Shaping a minibinder for an HTH domain protein from Natronomonas

A proline sits at the start of a helix on our target, an HTH domain protein from Natronomonas. Its ring offers a small nonpolar surface amid charged side chains, and a helical minibinder of 93 residues lies across it. The structures and binding effects here are all calculated, and would need experiments to confirm them.

The target sequence is: MAREDDPVELGVQLLARLEDAELSLPDVIDRIETVSTHPETTRAILETAERRGHIRRDGETVTPVSGRFLSFDSEVISRKGDFECRRCGASISTGYFMQLEAGEHGPFGSSCIRKVTGRE

The starting binder is: PSVDELIDEMYEEAMEADDETVLPELKKYLERIIELLEEEKEASGGSPESSARFRRQKRRFRPFMRRILRKYNSEDLLDLYLDMLEAFEEAMQ

The two are predicted to dock like this:
């Protein structure tokens, strides 16, 4: 499958790698919207991640469920270029990209990729 | 009132309120905005100028809505947020 042509799977895999102990609904939406702002895709990511057990949802509280955290040493690649960070929209000259099974997700600035994964 | 004015009014009401008794009023704002987006889409016929306007409004709306969702953390508001994103997507077609 070509990279980035399954945004639902990309979003689900992102949620499966989060380091956060607990998230509110808007925090989860923030993460999903780095993949897609299309509302049908957003709904599909939430529903699929919950159905597969990657998140537990108790009302408005979301708990990421165990999985292997993203390895920044082996699963993040940086590239020089002229990018816009997918989290904050800022212009950046170095983009960081997660290497997920469904494809590559980015670019992010260095601080934003830590925030998106729940490492900061 | 315009879409932008309704967004501003909704945001002000949401941030000034002390508890969840404001939620029905926020829902009314969101429903009115959705109706107005549908009317403006039909009137505009999908021109590049109207599509650019809707795109700017969506960009403005998203951060306001995220702050509201953080304050109230409501499943009902999340559903309406997604409905409004759908309305923006259709308006930009």
């Amino acid at each position: 499958m070509a990279r980035e042509d399954d945004p639902v799977e990309l979003g689900v895999q992102l949620l499966a790698r989060l380091e956060d102990a607990e998230l509110s609904l808007p925090d989860v939406i923030d993460r999903i919207e780095t993949v897609s702002t299309h509302p049908e895709t957003t709904r599909a990511i939430l529903e699929t991640a919950e159905r597969r057990g990657h998140i537990r949802r108790d009302g408005e509280t979301v708990t990421p469920v165990s999985g292997r955290f993203l390895s920044f040493d082996s699963e993040v690649i940086s590239r020089k270029g002229d990018f816009e960070c997918r989290r904050c929209g800022a212009s950046i000259s170095t983009g960081y990209f997660m290497q997920l099974e469904a494809g590559e997700h980015g670019p992010f600035g260095s601080s934003c990729i830590r925030k998106v994964t729940g490492r900061e | 009132p315009s879409v932008d004015e309704l967004i501003d009014e909704m945001y002000e009401e949401a941030m000034e309120a002390d508890d969840e008794t404001v939620l029905p009023e926020l829902k009314k704002y969101l429903e009115r905005i959705i109706e107005l987006l549908e009317e403006e889409k039909e009137a505009s016929g999908g021109s590049p100028e109207s599509s650019a306007r809707f795109r700017r409004q969506k960009r403005r709306f998203r951060p306001f809505m995220r702050r509201i969702l953080r304050k109230y953390n409501s499943e009902d508001l999340l559903d309406l947020y997604l409905d409004m994103l759908e309305a923006f997507e259709e308006a930009m077609q």

The binder's third helix presents R62, R66 and R70 to the target's acidic D27, D30 and E33. Its fourth helix runs from target L25 and I29 to that proline, P39, and the nearby R43. We compare each variant with the parent sequence, meaning the best design up to that point.

We begin with D79Y, which is predicted to bind more weakly. Binder D79 only grazes target R43, yet with tyrosine there the binder cannot be placed reliably. Trading a small acid for a bulky ring beside an arginine may be the cause.

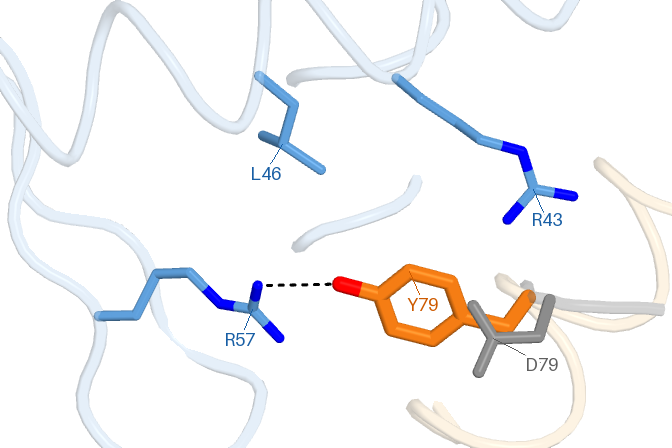
D79Y near target R43, L46 and R57, with the old side chain gray, the new one orange and target residues blue. Here and below, any dashes link polar atoms that lie close in one sampled model; the discussion ignores those that don't recur across predictions.

With L82F/E86P, predicted affinity decreases, and the binding geometry is uncertain. In the parent, L82 nestles against target P39, T42 and R43, while E86 forms a salt bridge with R43. Proline removes that charge and tends to disrupt a helix, though phenylalanine could also contribute.

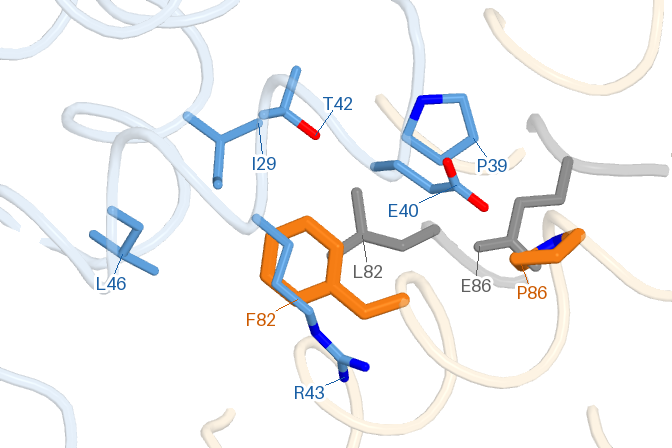
L82F/E86P with target P39, E40, T42 and R43.

For N73K/L82D, the modelled interface deteriorates, again without a dependable placement. The binder's loop residue N73 had hydrogen-bonded to the backbone of target E60, a job lysine may be too long for. Aspartate at 82, meanwhile, puts a charge where leucine made nonpolar contact.

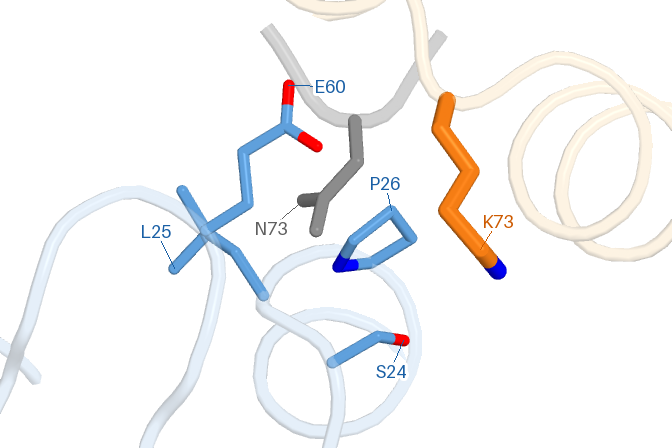
N73K beside target L25, P26 and E60.

K58S/L85I gives weaker predicted binding and no trustworthy arrangement of the chains. K58 had hydrogen-bonded to target T37, and L85 had rested on P39. Serine has less reach and isoleucine branches closer to the backbone, but we cannot separate their effects.

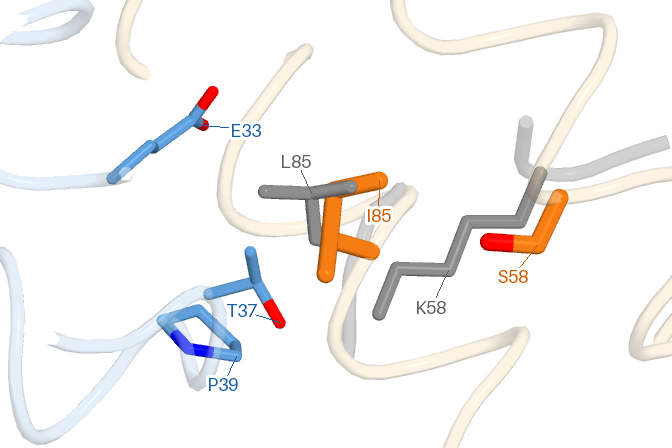
K58S/L85I with target E33, T37 and P39.

E75N/L82Y leaves predicted affinity about the same. Binder E75 had paired with target R57 while lying close to the like charge of E60. Neutral asparagine hydrogen-bonds to both and to the G59 backbone. Tyrosine at 82 keeps T42 and R43 but loses P39, so a gain and a loss may cancel. We keep the starting sequence.

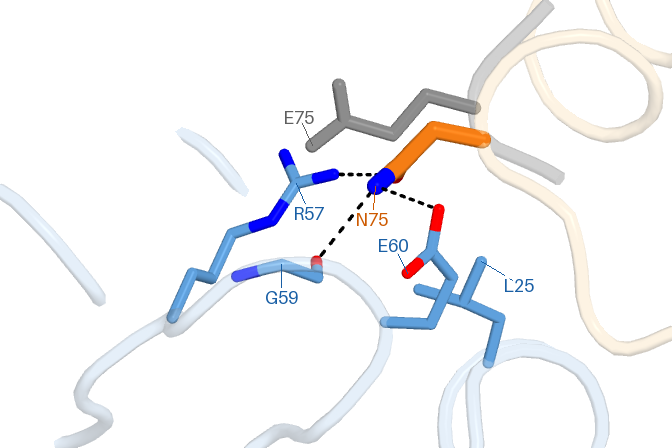
E75N among target L25, R57, G59 and E60.

K58Y is predicted to bind much more tightly. The lysine's hydrogen bond to target T37 disappears, and the tyrosine merely brushes that residue, so local contacts do not explain the gain. Elsewhere, binder R66 now meets target I29, N73 meets P26 and E75 meets G59, suggesting that the whole binder settles more closely. This variant becomes the parent sequence.

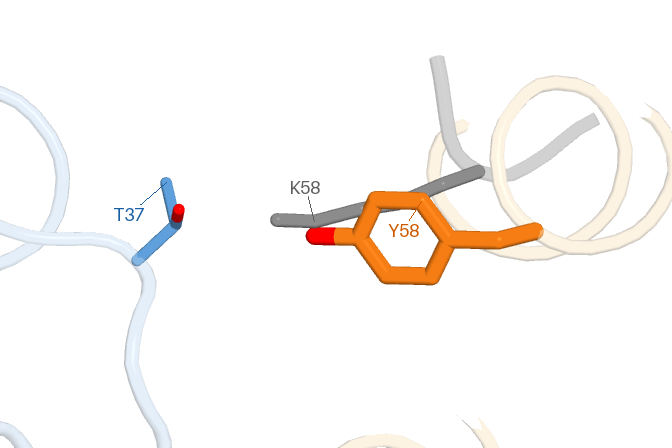
K58Y next to target T37.

E89M has a neutral predicted effect, and we leave it behind. The glutamate hydrogen-bonds to target H38 and touches P39, whereas methionine lies against both rings. Nonpolar contact seems able to stand in for the hydrogen bond.

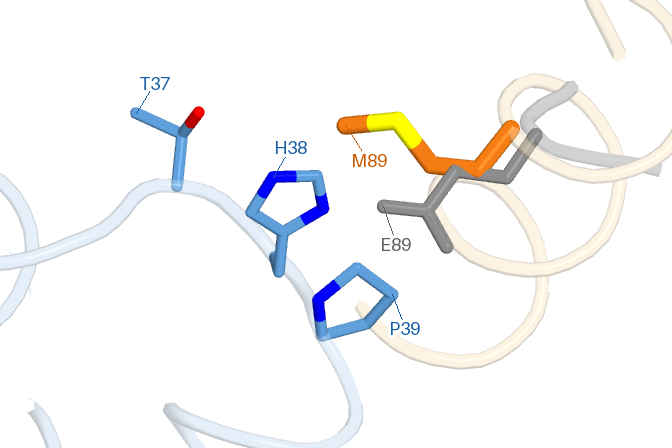
E89M with target T37, H38 and P39.

With T21E/L23M, predicted affinity increases. Both positions are in the binder's second helix, and neither makes lasting contact with the target before or after. The contacts offer no explanation, although an effect on the binder's own fold is possible. Both edits join the parent sequence.

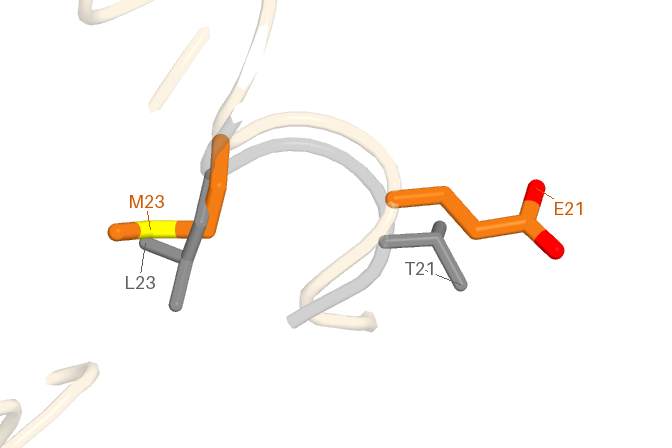
T21E/L23M, with no target residue close enough to draw.

R70N/Y81R/L82V makes predicted binding far weaker and leaves the binder's position unresolved. The edits remove the salt bridges from R70 to target D27 and D30, replace the tyrosine that hydrogen-bonds to E33, and shorten the leucine lying against P39, T42 and R43. Any or all of these could matter.

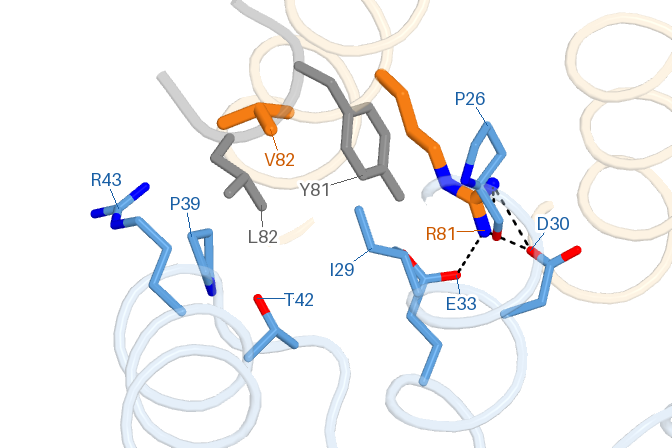
Y81R/L82V with target I29, E33, P39, T42 and R43.

For D79E, predicted binding is essentially unchanged. In the current parent, D79 forms a salt bridge with target R43, and glutamate preserves it. Set beside the tyrosine variant, this suggests that an acid of either length suits the position. Aspartate stays.

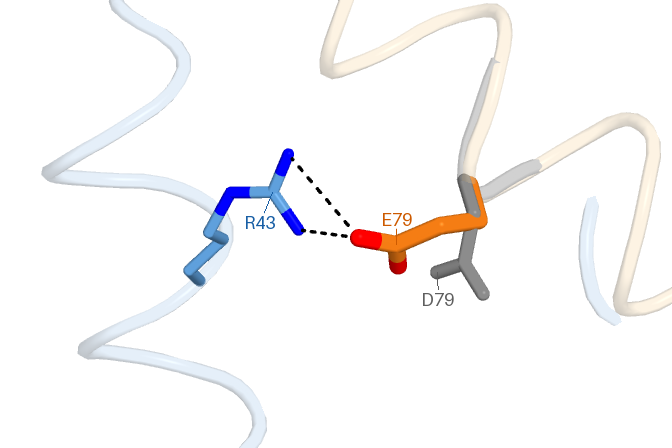
D79E facing target R43.

R70Q also leaves predicted affinity about level. Glutamine retains contact with target P26 but gives up the salt bridges to D27 and D30. Elsewhere, binder L69 gains contact with P26, and E86 loses its bridge to R43. The charge at 70 therefore looks dispensable, perhaps because exposed ion pairs compete with water, though the parent keeps arginine.

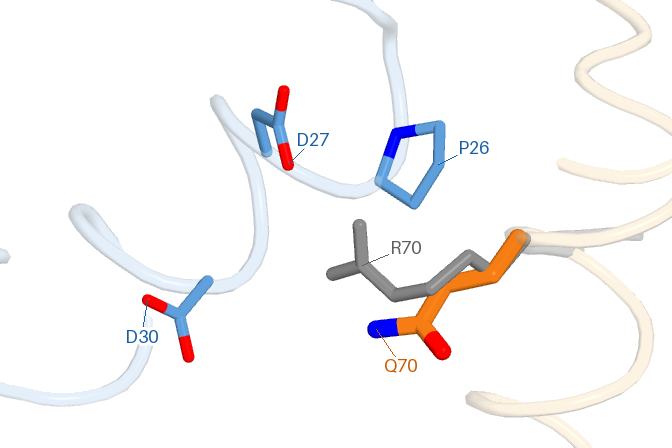
R70Q beside target P26, D27 and D30.

The predicted effect of E89Q is negative. Glutamine hydrogen-bonds to the backbone of target T37, abandoning H38 and P39, and binder E86 loses both P39 and R43. Since methionine was tolerated, lost charge alone is an unlikely reason; staying against H38 and P39 may matter more.

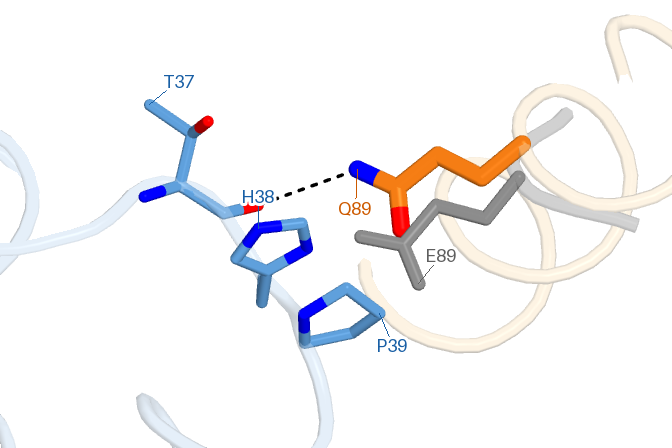
E89Q with target T37, H38 and P39.

With D4E/E75A/D76E, the modelled interface improves. Binder positions 4 and 76 make no persistent target contact in either form. Alanine at 75 gives up the salt bridge to target R57 and the contacts with L25 and G59, but keeps a backbone hydrogen bond to E60 and removes the like charge beside it. Relief of repulsion is plausible, though no edit is tested alone. We carry all three forward.

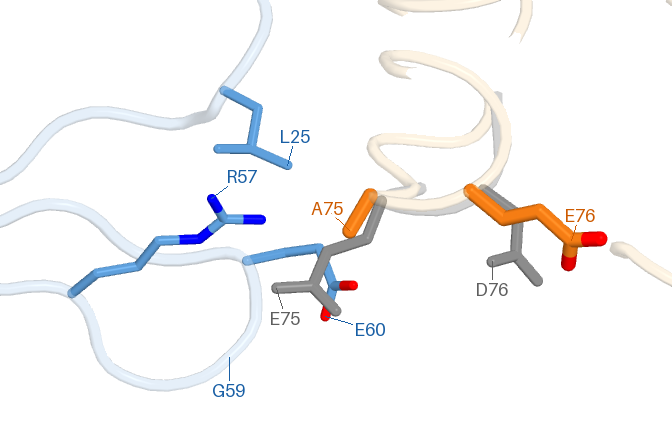
E75A/D76E near target L25, R57, G59 and E60.

D79E/L82I is predicted to bind more weakly. Glutamate maintains the bridge to target R43, and isoleucine touches P39, T42 and R43 as leucine did. Because D79E was neutral in an earlier parent, suspicion falls on position 82.

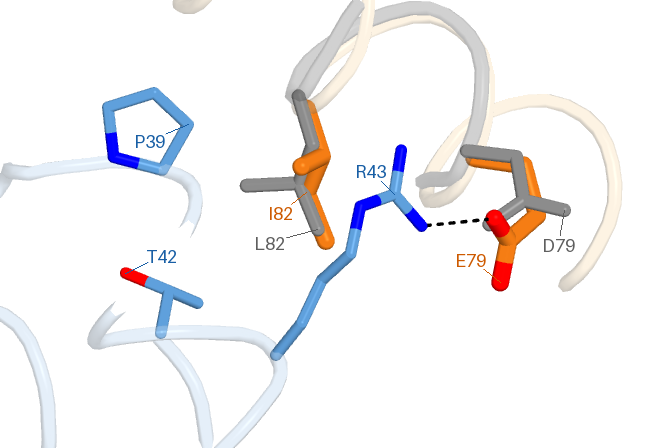
D79E/L82I with target P39, T42 and R43.

With L82I alone, predicted affinity decreases, which supports that suspicion. The target partners are the same, so the explanation must be subtler than a missing contact. Isoleucine's branch near the backbone may fit this surface, or the binder's helix, less comfortably.

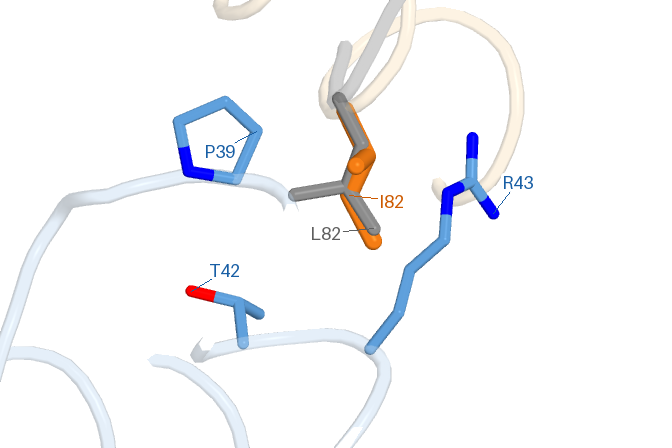
L82I against target P39, T42 and R43.

For I68V/L82I/E89M, predicted binding is much weaker. Isoleucine at 82 keeps the usual partners, while methionine at 89 touches target P39 but loses H38. Position 68, in the third helix, has no regular target contact. A smaller residue there might loosen the binder's fold, but the extra loss cannot be assigned to one edit.

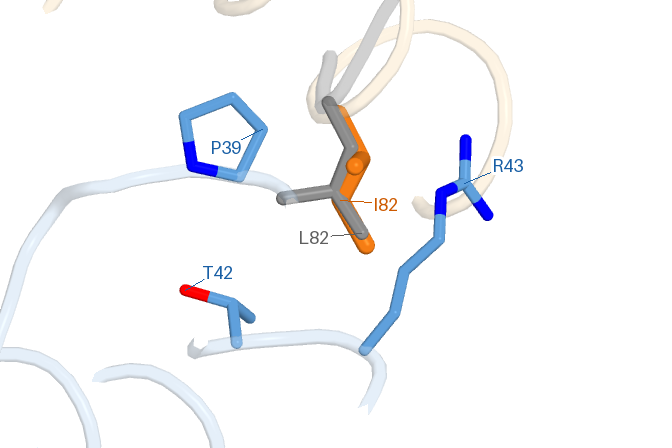
L82I beside target P39, T42 and R43.

R60H/E89M makes little difference to predicted affinity, and the parent stands. Binder residue 60 forms no lasting contact with the target either way. Methionine at 89 loses the hydrogen bond but covers both H38 and P39, as in its earlier neutral result.

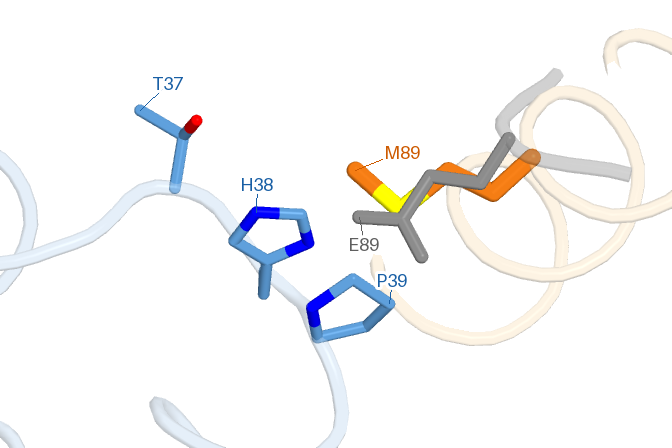
E89M near target T37, H38 and P39.

With L82I/A87E/E89M, the modelled interface deteriorates. Position 87 does not engage the target, isoleucine retains P39, T42 and R43, and methionine again reaches P39 without H38. The cost already seen for L82I could be enough to account for this.

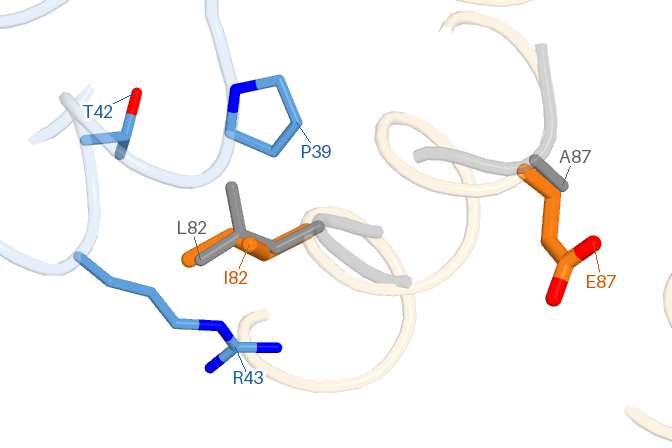
L82I/A87E with target P39, T42 and R43.

S51L/L82I has a negative predicted effect. Neither serine nor leucine at 51, in the third helix, holds a target contact, and the partners of 82 are unchanged. The outcome resembles that of L82I alone.

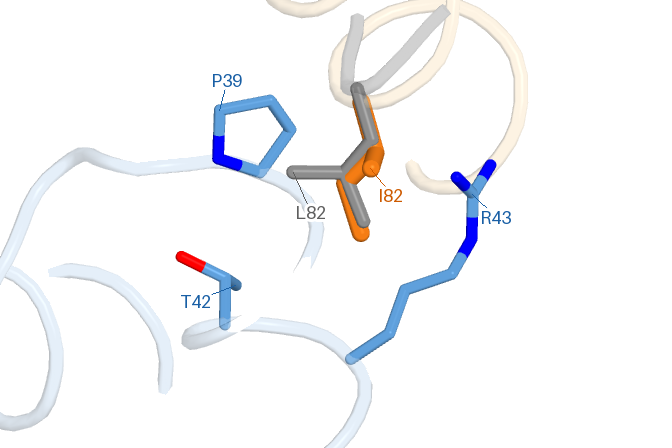
L82I alongside target P39, T42 and R43.

The best design overall carries D4E/T21E/L23M/K58Y/E75A/D76E. It is predicted to bind much more tightly than the starting binder, and its interface is modelled with confidence.

Its sequence is: PSVEELIDEMYEEAMEADDEEVMPELKKYLERIIELLEEEKEASGGSPESSARFRRQYRRFRPFMRRILRKYNSAELLDLYLDMLEAFEEAMQ

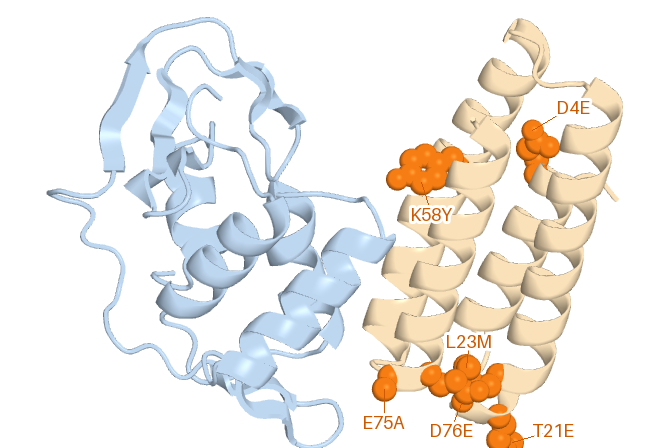
The final complex, with the target pale blue, the binder pale orange and side chains that differ from the start as orange spheres.

So what does this target want? The predictions favor a nonpolar strip on the binder's fourth helix, with L78 against target L25 and I29, L82 against P39, T42 and R43, and L85 against P39. Leucine is the preferred choice at 82, where isoleucine is consistently unfavorable and tyrosine breaks even only in combination with another edit. Acids at binder 79, 83 and 86 surround target R43, while glutamate or methionine at 89 meets H38 and P39.

Along the target's acidic helix, the favored design pairs binder R62 with E33 and R66 with D30 and E33, and Y81 adds a hydrogen bond to E33. Binder N73 holds the target backbone at L25 and E60. Several of these positions, including 62, 66, 78 and 83, are never varied, so their importance is inferred from structure. Position 70 accepts arginine or glutamine.

The predictions also favor tyrosine at 58, despite its scant direct contact, and possibly a small neutral residue at 75 beside target E60. They argue against tyrosine at 79 and glutamine at 89 and, less cleanly, against a charge at 82 or a proline within the fourth helix.